Reshaping an antibody interface on a DUF2384 protein

The surface covered by this antibody consists of several helices and a connecting loop on a DUF2384 domain-containing protein from Pseudomonadota. It offers nonpolar side chains, exposed backbone and a few charged groups. All structures and binding outcomes here are model predictions, so experiments might show something different.

Target sequence: MPDSEHARAKETLLSKLGQMIEDGCGVRDDSELAGWLDTWLAEPLPELNGATPAQLLLAEGGQQQVEGLLERMRGGLPG

Starting antibody variable domains, heavy and light: VH: QVQLVQSGAEVKKPGASVKVSCKASGYGLLFFLIHWVRQAPGQRPEWMGWILPLLSKTKYSQKFQDRVNLTRDTSASTVFMELINLRFEDTAIYYCIRHDKGFPWGQGTLVTVSS VL: EIVLTQSPLSLPVTLGQPASISCRSSQDLLDSDGNSQLNWFQQRPGQSPRRLIYKASNRQSGVPDRFSGSGSGTDFTLRISRVEAEDIGVYYCMQDLERTFTFGQGTRLEIK

In silico complex, binder last:
């Protein structure tokens, strides 16, 4: 897989994560969020039957699925 | 609707510690600043600090920074406020608050410090 | 530390009459977007506080329109156009400018 595709996917996910933090009135720090994201992408998840979000990113349409996982983790829309 | 559910009332002796929990369903705390505020009888509410559970990042009131510790569990579905070296004046209702447009408060946890 | 000073601290009112509560901040509460980060809370007896007004003048969802907020910078006012029996309680102003909170002393609203 080209490194530029992976870097672009991660950059998109980081931007989305930063927006989620700001929407929750949190303090955004992209360096801290990038570190969290790297750890989370490598973590086997039960909702993926033990696969990682990084593995899912390799599949066609996987980026949208990983973005959906992050959105689900936010717990839907606040009122 | 987000509901914040706190642990039950506590009675403690001076010098002890208390740890109060605050929970929302699912990931309802993860991406939000969760504040802790206390209110002693007849007094104004008093801010103690916040935690961002996603990163376990914290900020403390200067008054409480030496005695309060804000933490979260591994899943970040529950946050905790620990206050050490309790004094009689720490008797208060302790609240967690999620910092969002709805600004929900937990139901409060009465901590009574008595000998 | 930002200090909020409320006036009056006790406010007896007749049902159906207006009420006004002042809050003064020791520091300007204007954020970089031009919003004054001043909130008003109502605490009914035996209950946790609930937010009535945010950013000086925006009414929280579900709050009756008889409640209004005004002011900017350092001087703010909460107004109840027509006091009802359910309005009894303590009212607090609160600032959240740097995501830390400071509350005013509270104003106890009582029915004459």

Numbering runs sequentially along each chain, and antibody residues are marked heavy or light. Each variant is built from and compared with the reference, the best design so far.

Does combining heavy G28A, F32Y and H99Q improve binding to the target?

Prediction: No, it is roughly neutral, and the starting design remains the reference. Heavy Tyr32 lies against target Gly24 as phenylalanine does, and its hydroxyl adds a hydrogen bond to the backbone of target Arg74. Heavy Gln99 keeps histidine's contact with target Cys25. Heavy Ala28 grazes target Gly76, while heavy Tyr27 gains a backbone hydrogen bond there and reaches target Pro78. These additions bring no clear benefit.

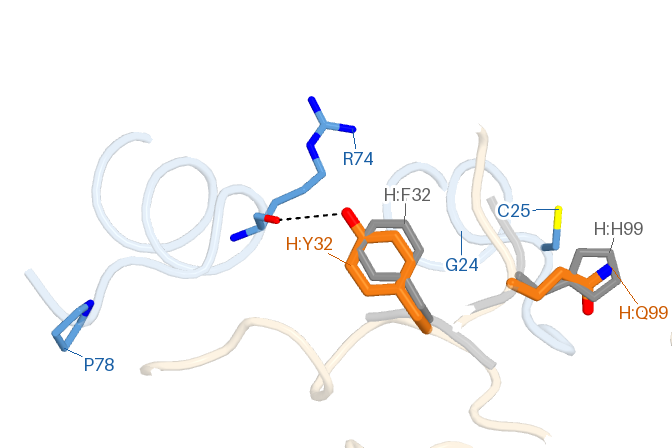
Heavy F32Y and H99Q near target Gly24, Cys25 and Arg74, with old side chains gray, new ones orange and target residues blue. Throughout, dashed lines are the polar contacts of just the one model drawn; the description keeps to bonds found in a majority of the models.

Does introducing heavy F31L, L54Y and K57N leave binding unchanged?

Prediction: No, binding goes down. In the reference, heavy Phe31 nestles among target Leu17, Met20, Ile21, Met73 and Arg74, heavy Leu54 meets target Ile21 and Trp36, and heavy Lys57 forms a salt bridge with target Glu32. The variant cannot be placed reliably, so poorer nonpolar filling and the loss of a charge pair are only possible causes.

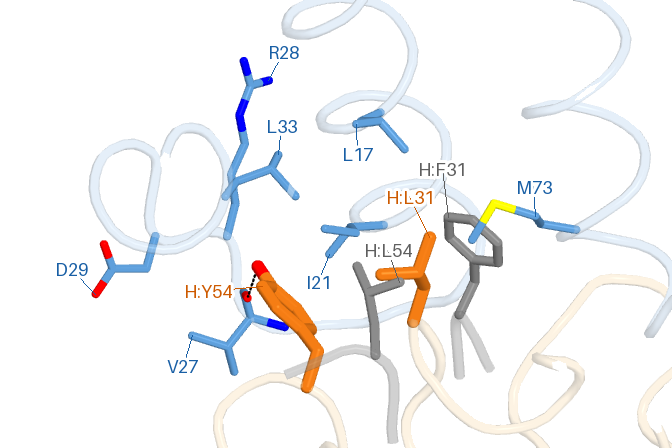
Heavy F31L and L54Y near target Leu17, Ile21, Leu33 and Met73.

Does pairing heavy G26A with Y27W strengthen the antibody's hold on the target?

Prediction: Yes, it strengthens binding, and this variant becomes the reference. Heavy Tyr27 rests on target Met73, whereas tryptophan lies against target Gly76 and Leu77. Its broad ring plausibly suits the exposed glycine backbone and neighboring leucine. Heavy position 26 makes no lasting contact either way, but the two replacements are not tested separately here.

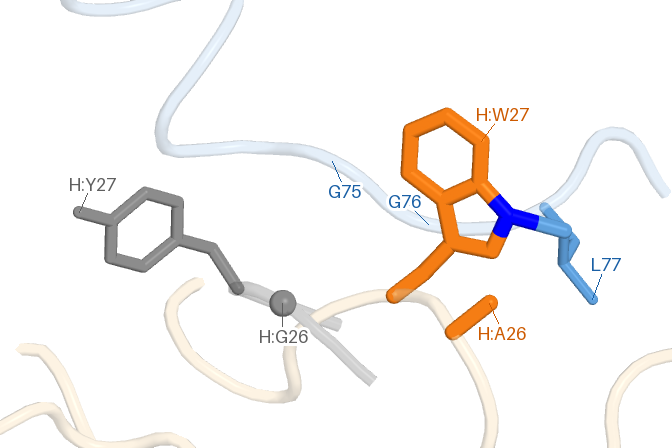
Heavy Y27W and G26A near target Gly75, Gly76 and Leu77, with the old antibody overlaid on the new pose.

True or false: the heavy W27Y, L30M and H99F variant would outperform the reference in binding.

Prediction: False, it would underperform. The replacements alter heavy Trp27 beside target Gly76 and Leu77, heavy Leu30 on target Met73, and heavy His99 on target Cys25. No dependable arrangement emerges to show which change matters.

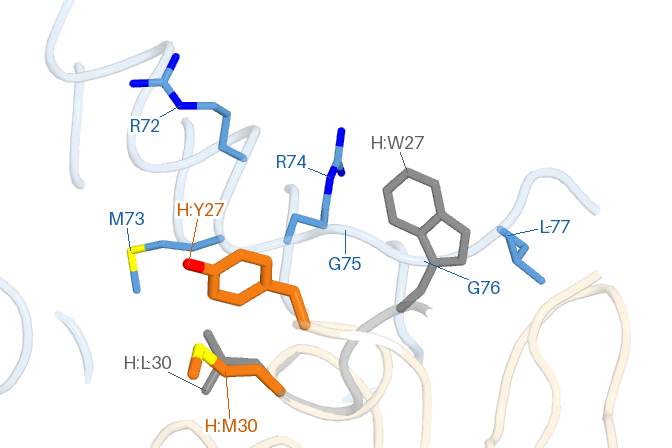
Heavy W27Y and L30M overlaid on the earlier pose, near target Met73, Gly76 and Leu77.

If the reference acquires heavy L54G and L55K, which direction would binding move?

Prediction: Downward, most likely. Together, the two leucines cover target Ile21, Leu33 and Trp36. Heavy Gly54 only brushes target Glu32, while heavy Lys55 forms a salt bridge with target Asp29 and a backbone hydrogen bond to target Glu32. The antibody shifts, and heavy Phe31 loses target Met20. The new polar contacts apparently cannot repay the lost nonpolar packing.

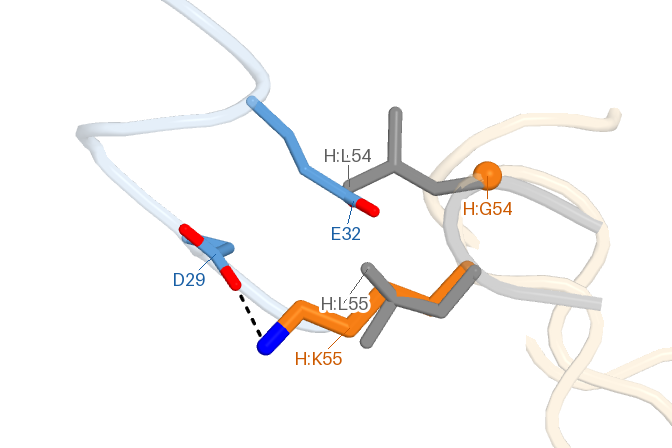
Heavy L55K and L54G near target Asp29 and Glu32, with the old antibody overlaid on the new pose.

Does combining heavy W27Y and H99Q with light R99K improve binding?

Prediction: No, it makes binding worse. Heavy position 27 trades target Gly76 and Leu77 for Gly75, and heavy Gln99 only skims target Gly24 and Cys25. Light Lys99 preserves arginine's hydrogen bond to the target Cys25 backbone and its contact with Val27, but loses Gly26. Several small losses of fit may add up.

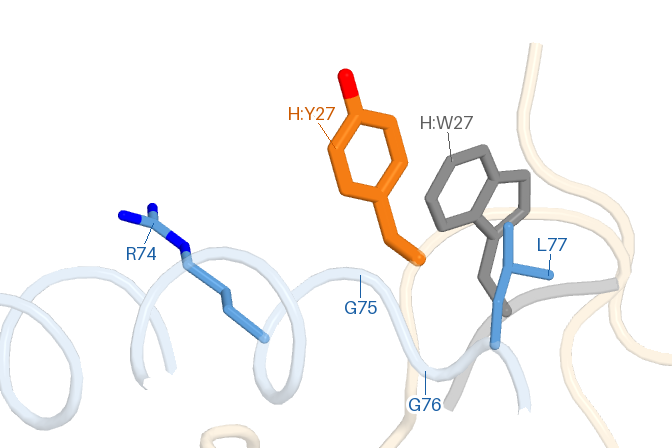
Heavy W27Y near target Arg74, Gly75, Gly76 and Leu77.

Does introducing heavy F31L, F32D and L55V leave binding unchanged?

Prediction: No, binding drops sharply. In the reference, heavy Phe31 fills the patch around target Met20, heavy Phe32 covers target Gly24, and heavy Leu55 meets target Leu33 and Trp36. The variant has no trustworthy placement, but shrinking all three side chains and bringing a charge against largely nonpolar surface could explain the drop.

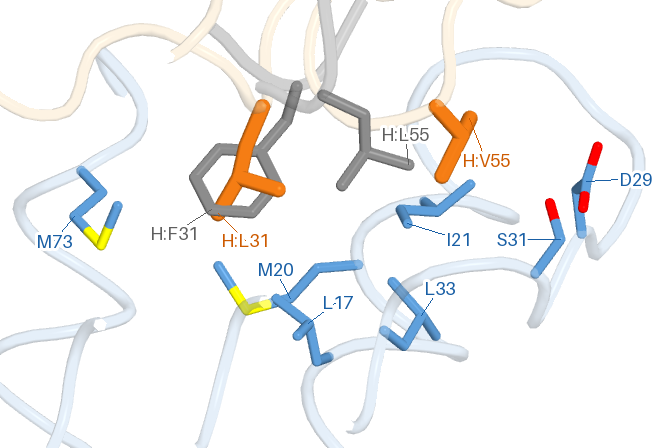
Heavy F31L and L55V near target Leu17, Met20, Ile21 and Leu33.

Does combining heavy L30K and L54I with light R99S strengthen the antibody's hold?

Prediction: No, binding gets much weaker. Lysine brings charge to where heavy Leu30 meets target Met73, and isoleucine changes the branching beside target Ile21 and Trp36. Serine is probably too short to reach the target Cys25 backbone as light Arg99 does. These are inferences, since the variant's position is uncertain.

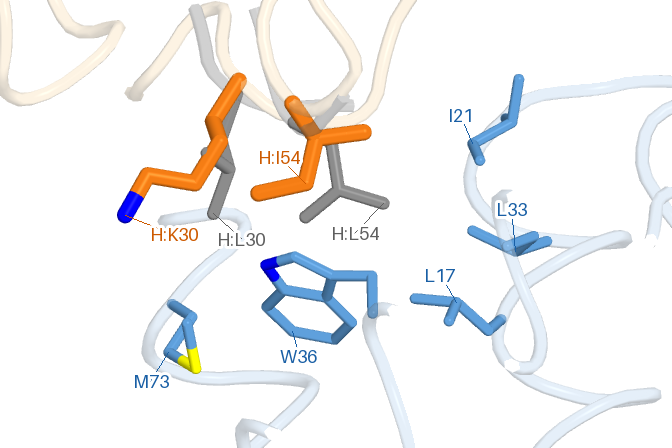
Heavy L54I and L30K near target Ile21, Trp36 and Met73.

True or false: the heavy L30M and D100S variant would bind better than the reference.

Prediction: False, it would bind less well. Heavy Met30 keeps target Met73 and adds Trp36, while heavy Ser100 reaches target Pro78 where aspartate has no steady partner. Meanwhile, heavy Trp27 leaves target Gly76 and Leu77 for Met73. This mixture of gains and losses does not clearly explain the decline.

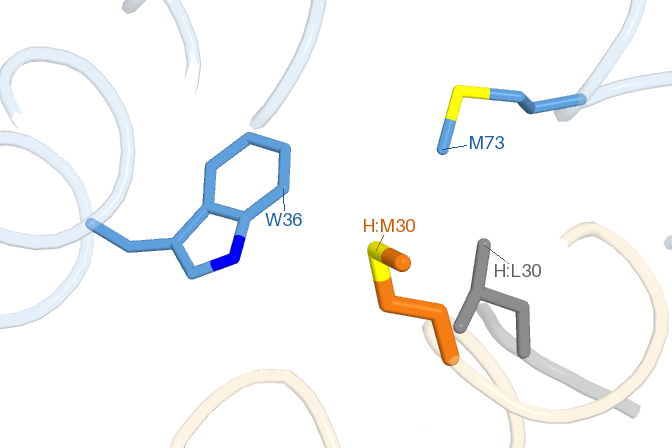
Heavy L30M near target Trp36 and Met73.

If the reference takes on heavy F32Q, L52R and L54G, which way would binding move?

Prediction: Steeply downward, most likely. Heavy Phe32 covers target Gly24, both leucines touch target Ile21, and heavy Leu54 also meets target Trp36. A polar amide, a bulky cation and glycine seem poor substitutes on this surface, although no reliable structure supports that reading.

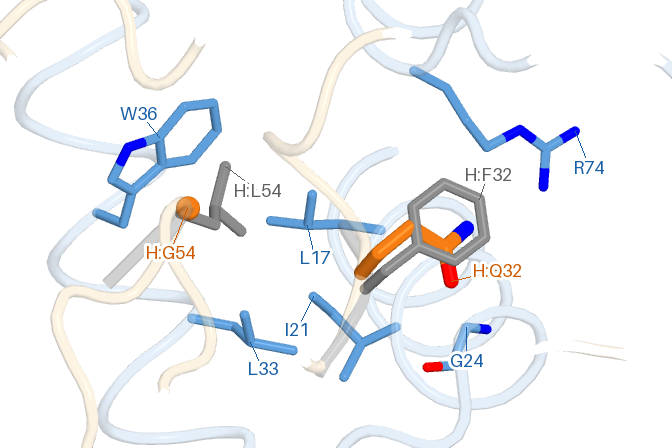
Heavy F32Q and L54G overlaid on the earlier pose, near target Ile21, Gly24 and Trp36.

Does pairing heavy L52P with F103W improve binding to the target?

Prediction: No, it makes binding worse. Heavy Pro52 gives up leucine's contact with target Ile21, and heavy position 103 has no steady target partner before or after. The antibody shifts, bringing heavy Trp27 onto target Met73 but separating heavy Leu30, Leu33 and Leu55 from target Met73, Gly26 and Trp36, respectively. Those losses may account for the result.

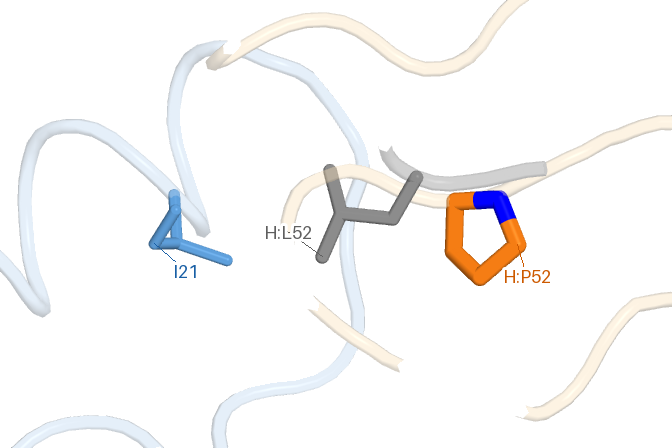
Heavy L52P near target Ile21.

Does introducing heavy L30M, L52P and F103W leave binding unchanged?

Prediction: No, binding goes up, and all three replacements enter the reference. The antibody settles differently, with heavy Pro52 against target Cys25 and Val27 instead of Ile21. Heavy Met30 leaves target Met73 and only grazes Ile21, while heavy Trp103 stays out of contact. Heavy Trp27 moves to target Met73, heavy Phe32 moves from target Gly24 to Arg74, and heavy Leu55 gains target Ile21.

Only heavy L30M separates this variant from the previous one, so it makes the difference in this setting. Yet it belongs to a losing variant when paired with heavy D100S. Its value seems to depend on how the surrounding loops sit.

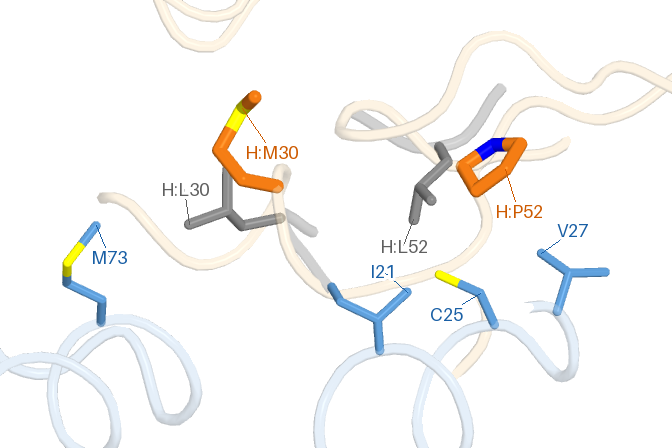
Heavy L52P and L30M near target Ile21, Cys25, Val27 and Met73.

Does pairing heavy G28F with light R99E strengthen the antibody's hold?

Prediction: No, binding gets far weaker. Heavy Gly28 lies just against target Met73 and Arg74, where a phenyl ring may lack room. Glutamate reverses the charge of light Arg99, which rests on target Cys25 and Gly26. Either could be disruptive, and the variant cannot be positioned with confidence.

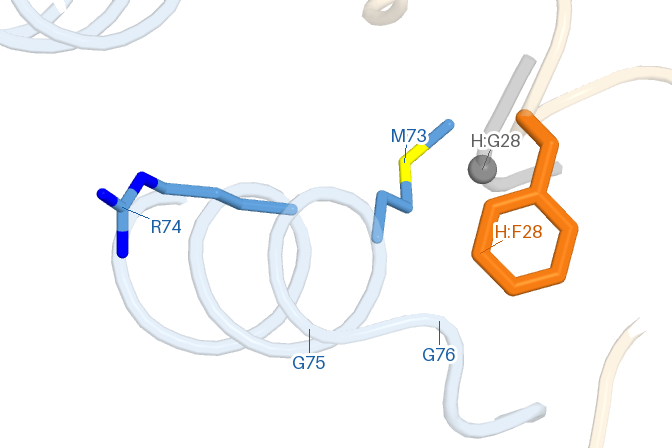
Heavy G28F near target Met73, Arg74, Gly75 and Gly76.

True or false: the heavy F31L, L33I and S56P variant would outperform the reference.

Prediction: False, it would fall far short. Heavy Phe31 again loses its ring. In the reference, heavy Leu33 touches target Cys25 and shares a backbone hydrogen bond with Gly24, which isoleucine's branching might disturb. Heavy Ser56 hydrogen bonds to target Glu32, and proline has neither a hydroxyl nor a backbone NH to offer. Without a credible arrangement, the causes remain unresolved.

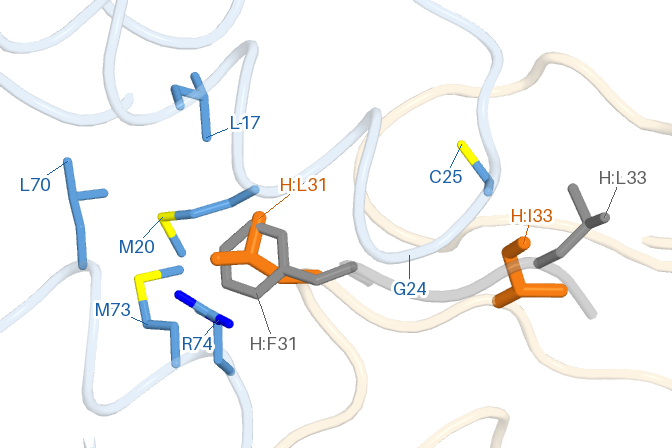
Heavy F31L and L33I near target Met20, Gly24, Cys25 and Met73.

If the reference acquires heavy A26G, D100S and G102D, which direction would binding move?

Prediction: Upward, most likely, and this variant becomes the reference. None of these positions holds a steady target contact before or after. Elsewhere, heavy Trp27 gains target Trp40, while light Arg99 loses target Cys25 and Gly26. Restoring glycine and relocating a negative charge may adjust the loops, but the contacts alone do not explain the gain.

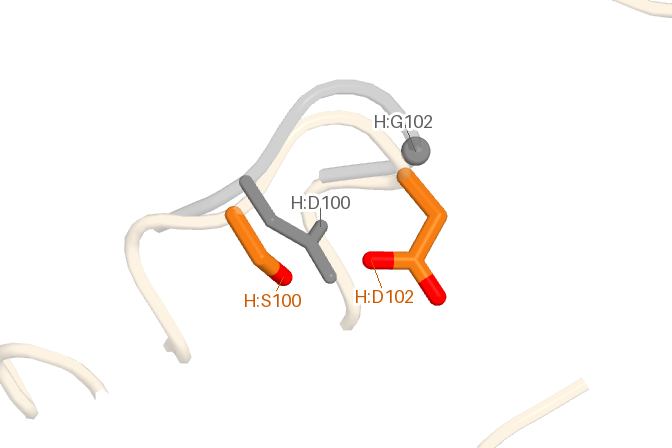
Heavy D100S and G102D, with no target residue close enough to be drawn.

This last reference is the best design overall, carrying heavy Y27W, L30M, L52P, D100S, G102D and F103W with an unchanged light chain. It is predicted to bind far better than the start, with moderate confidence in the modelled interface.

Final sequences: VH: QVQLVQSGAEVKKPGASVKVSCKASGWGLMFFLIHWVRQAPGQRPEWMGWIPPLLSKTKYSQKFQDRVNLTRDTSASTVFMELINLRFEDTAIYYCIRHSKDWPWGQGTLVTVSS VL: EIVLTQSPLSLPVTLGQPASISCRSSQDLLDSDGNSQLNWFQQRPGQSPRRLIYKASNRQSGVPDRFSGSGSGTDFTLRISRVEAEDIGVYYCMQDLERTFTFGQGTRLEIK

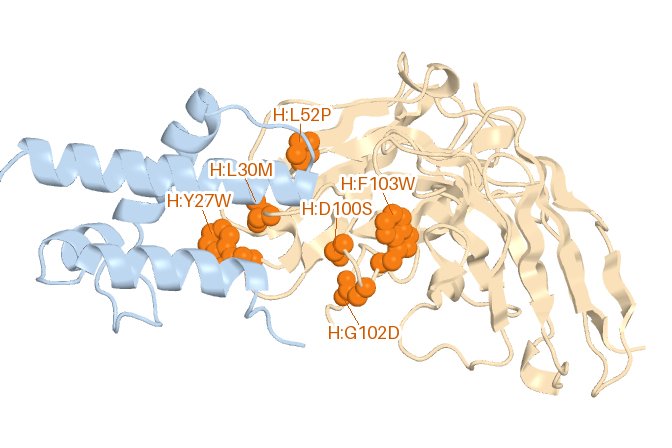
The whole final complex, with the target pale blue, the antibody pale orange and side chains that differ from the start as orange spheres.

On this target, the predictions favor broad nonpolar coverage by the first two heavy-chain binding loops. The first supplies aromatic rings: heavy Trp27 against target Trp36, Trp40 and Met73, heavy Phe31 in the patch around target Met20 and Ile21, and heavy Phe32 over target Gly24 and Arg74. The second supplies heavy Leu54 and Leu55 around target Ile21 and Leu33, plus heavy Pro52 against target Cys25 and Val27, favored here alongside heavy Met30 and Trp103. Hydrogen bonds from the heavy Leu33 backbone to target Gly24 and from heavy Ser56 to target Glu32 complete the fit.

The predictions disfavor combinations that shrink heavy Phe31, put charge or glycine in place of the nonpolar contact residues, or replace light Arg99, even though that arginine ends without a steady contact. Because the replacements come in groups, these warnings apply most firmly to the combinations tried. Extra contacts alone are a poor guide, and each replacement is best judged together with its neighbors.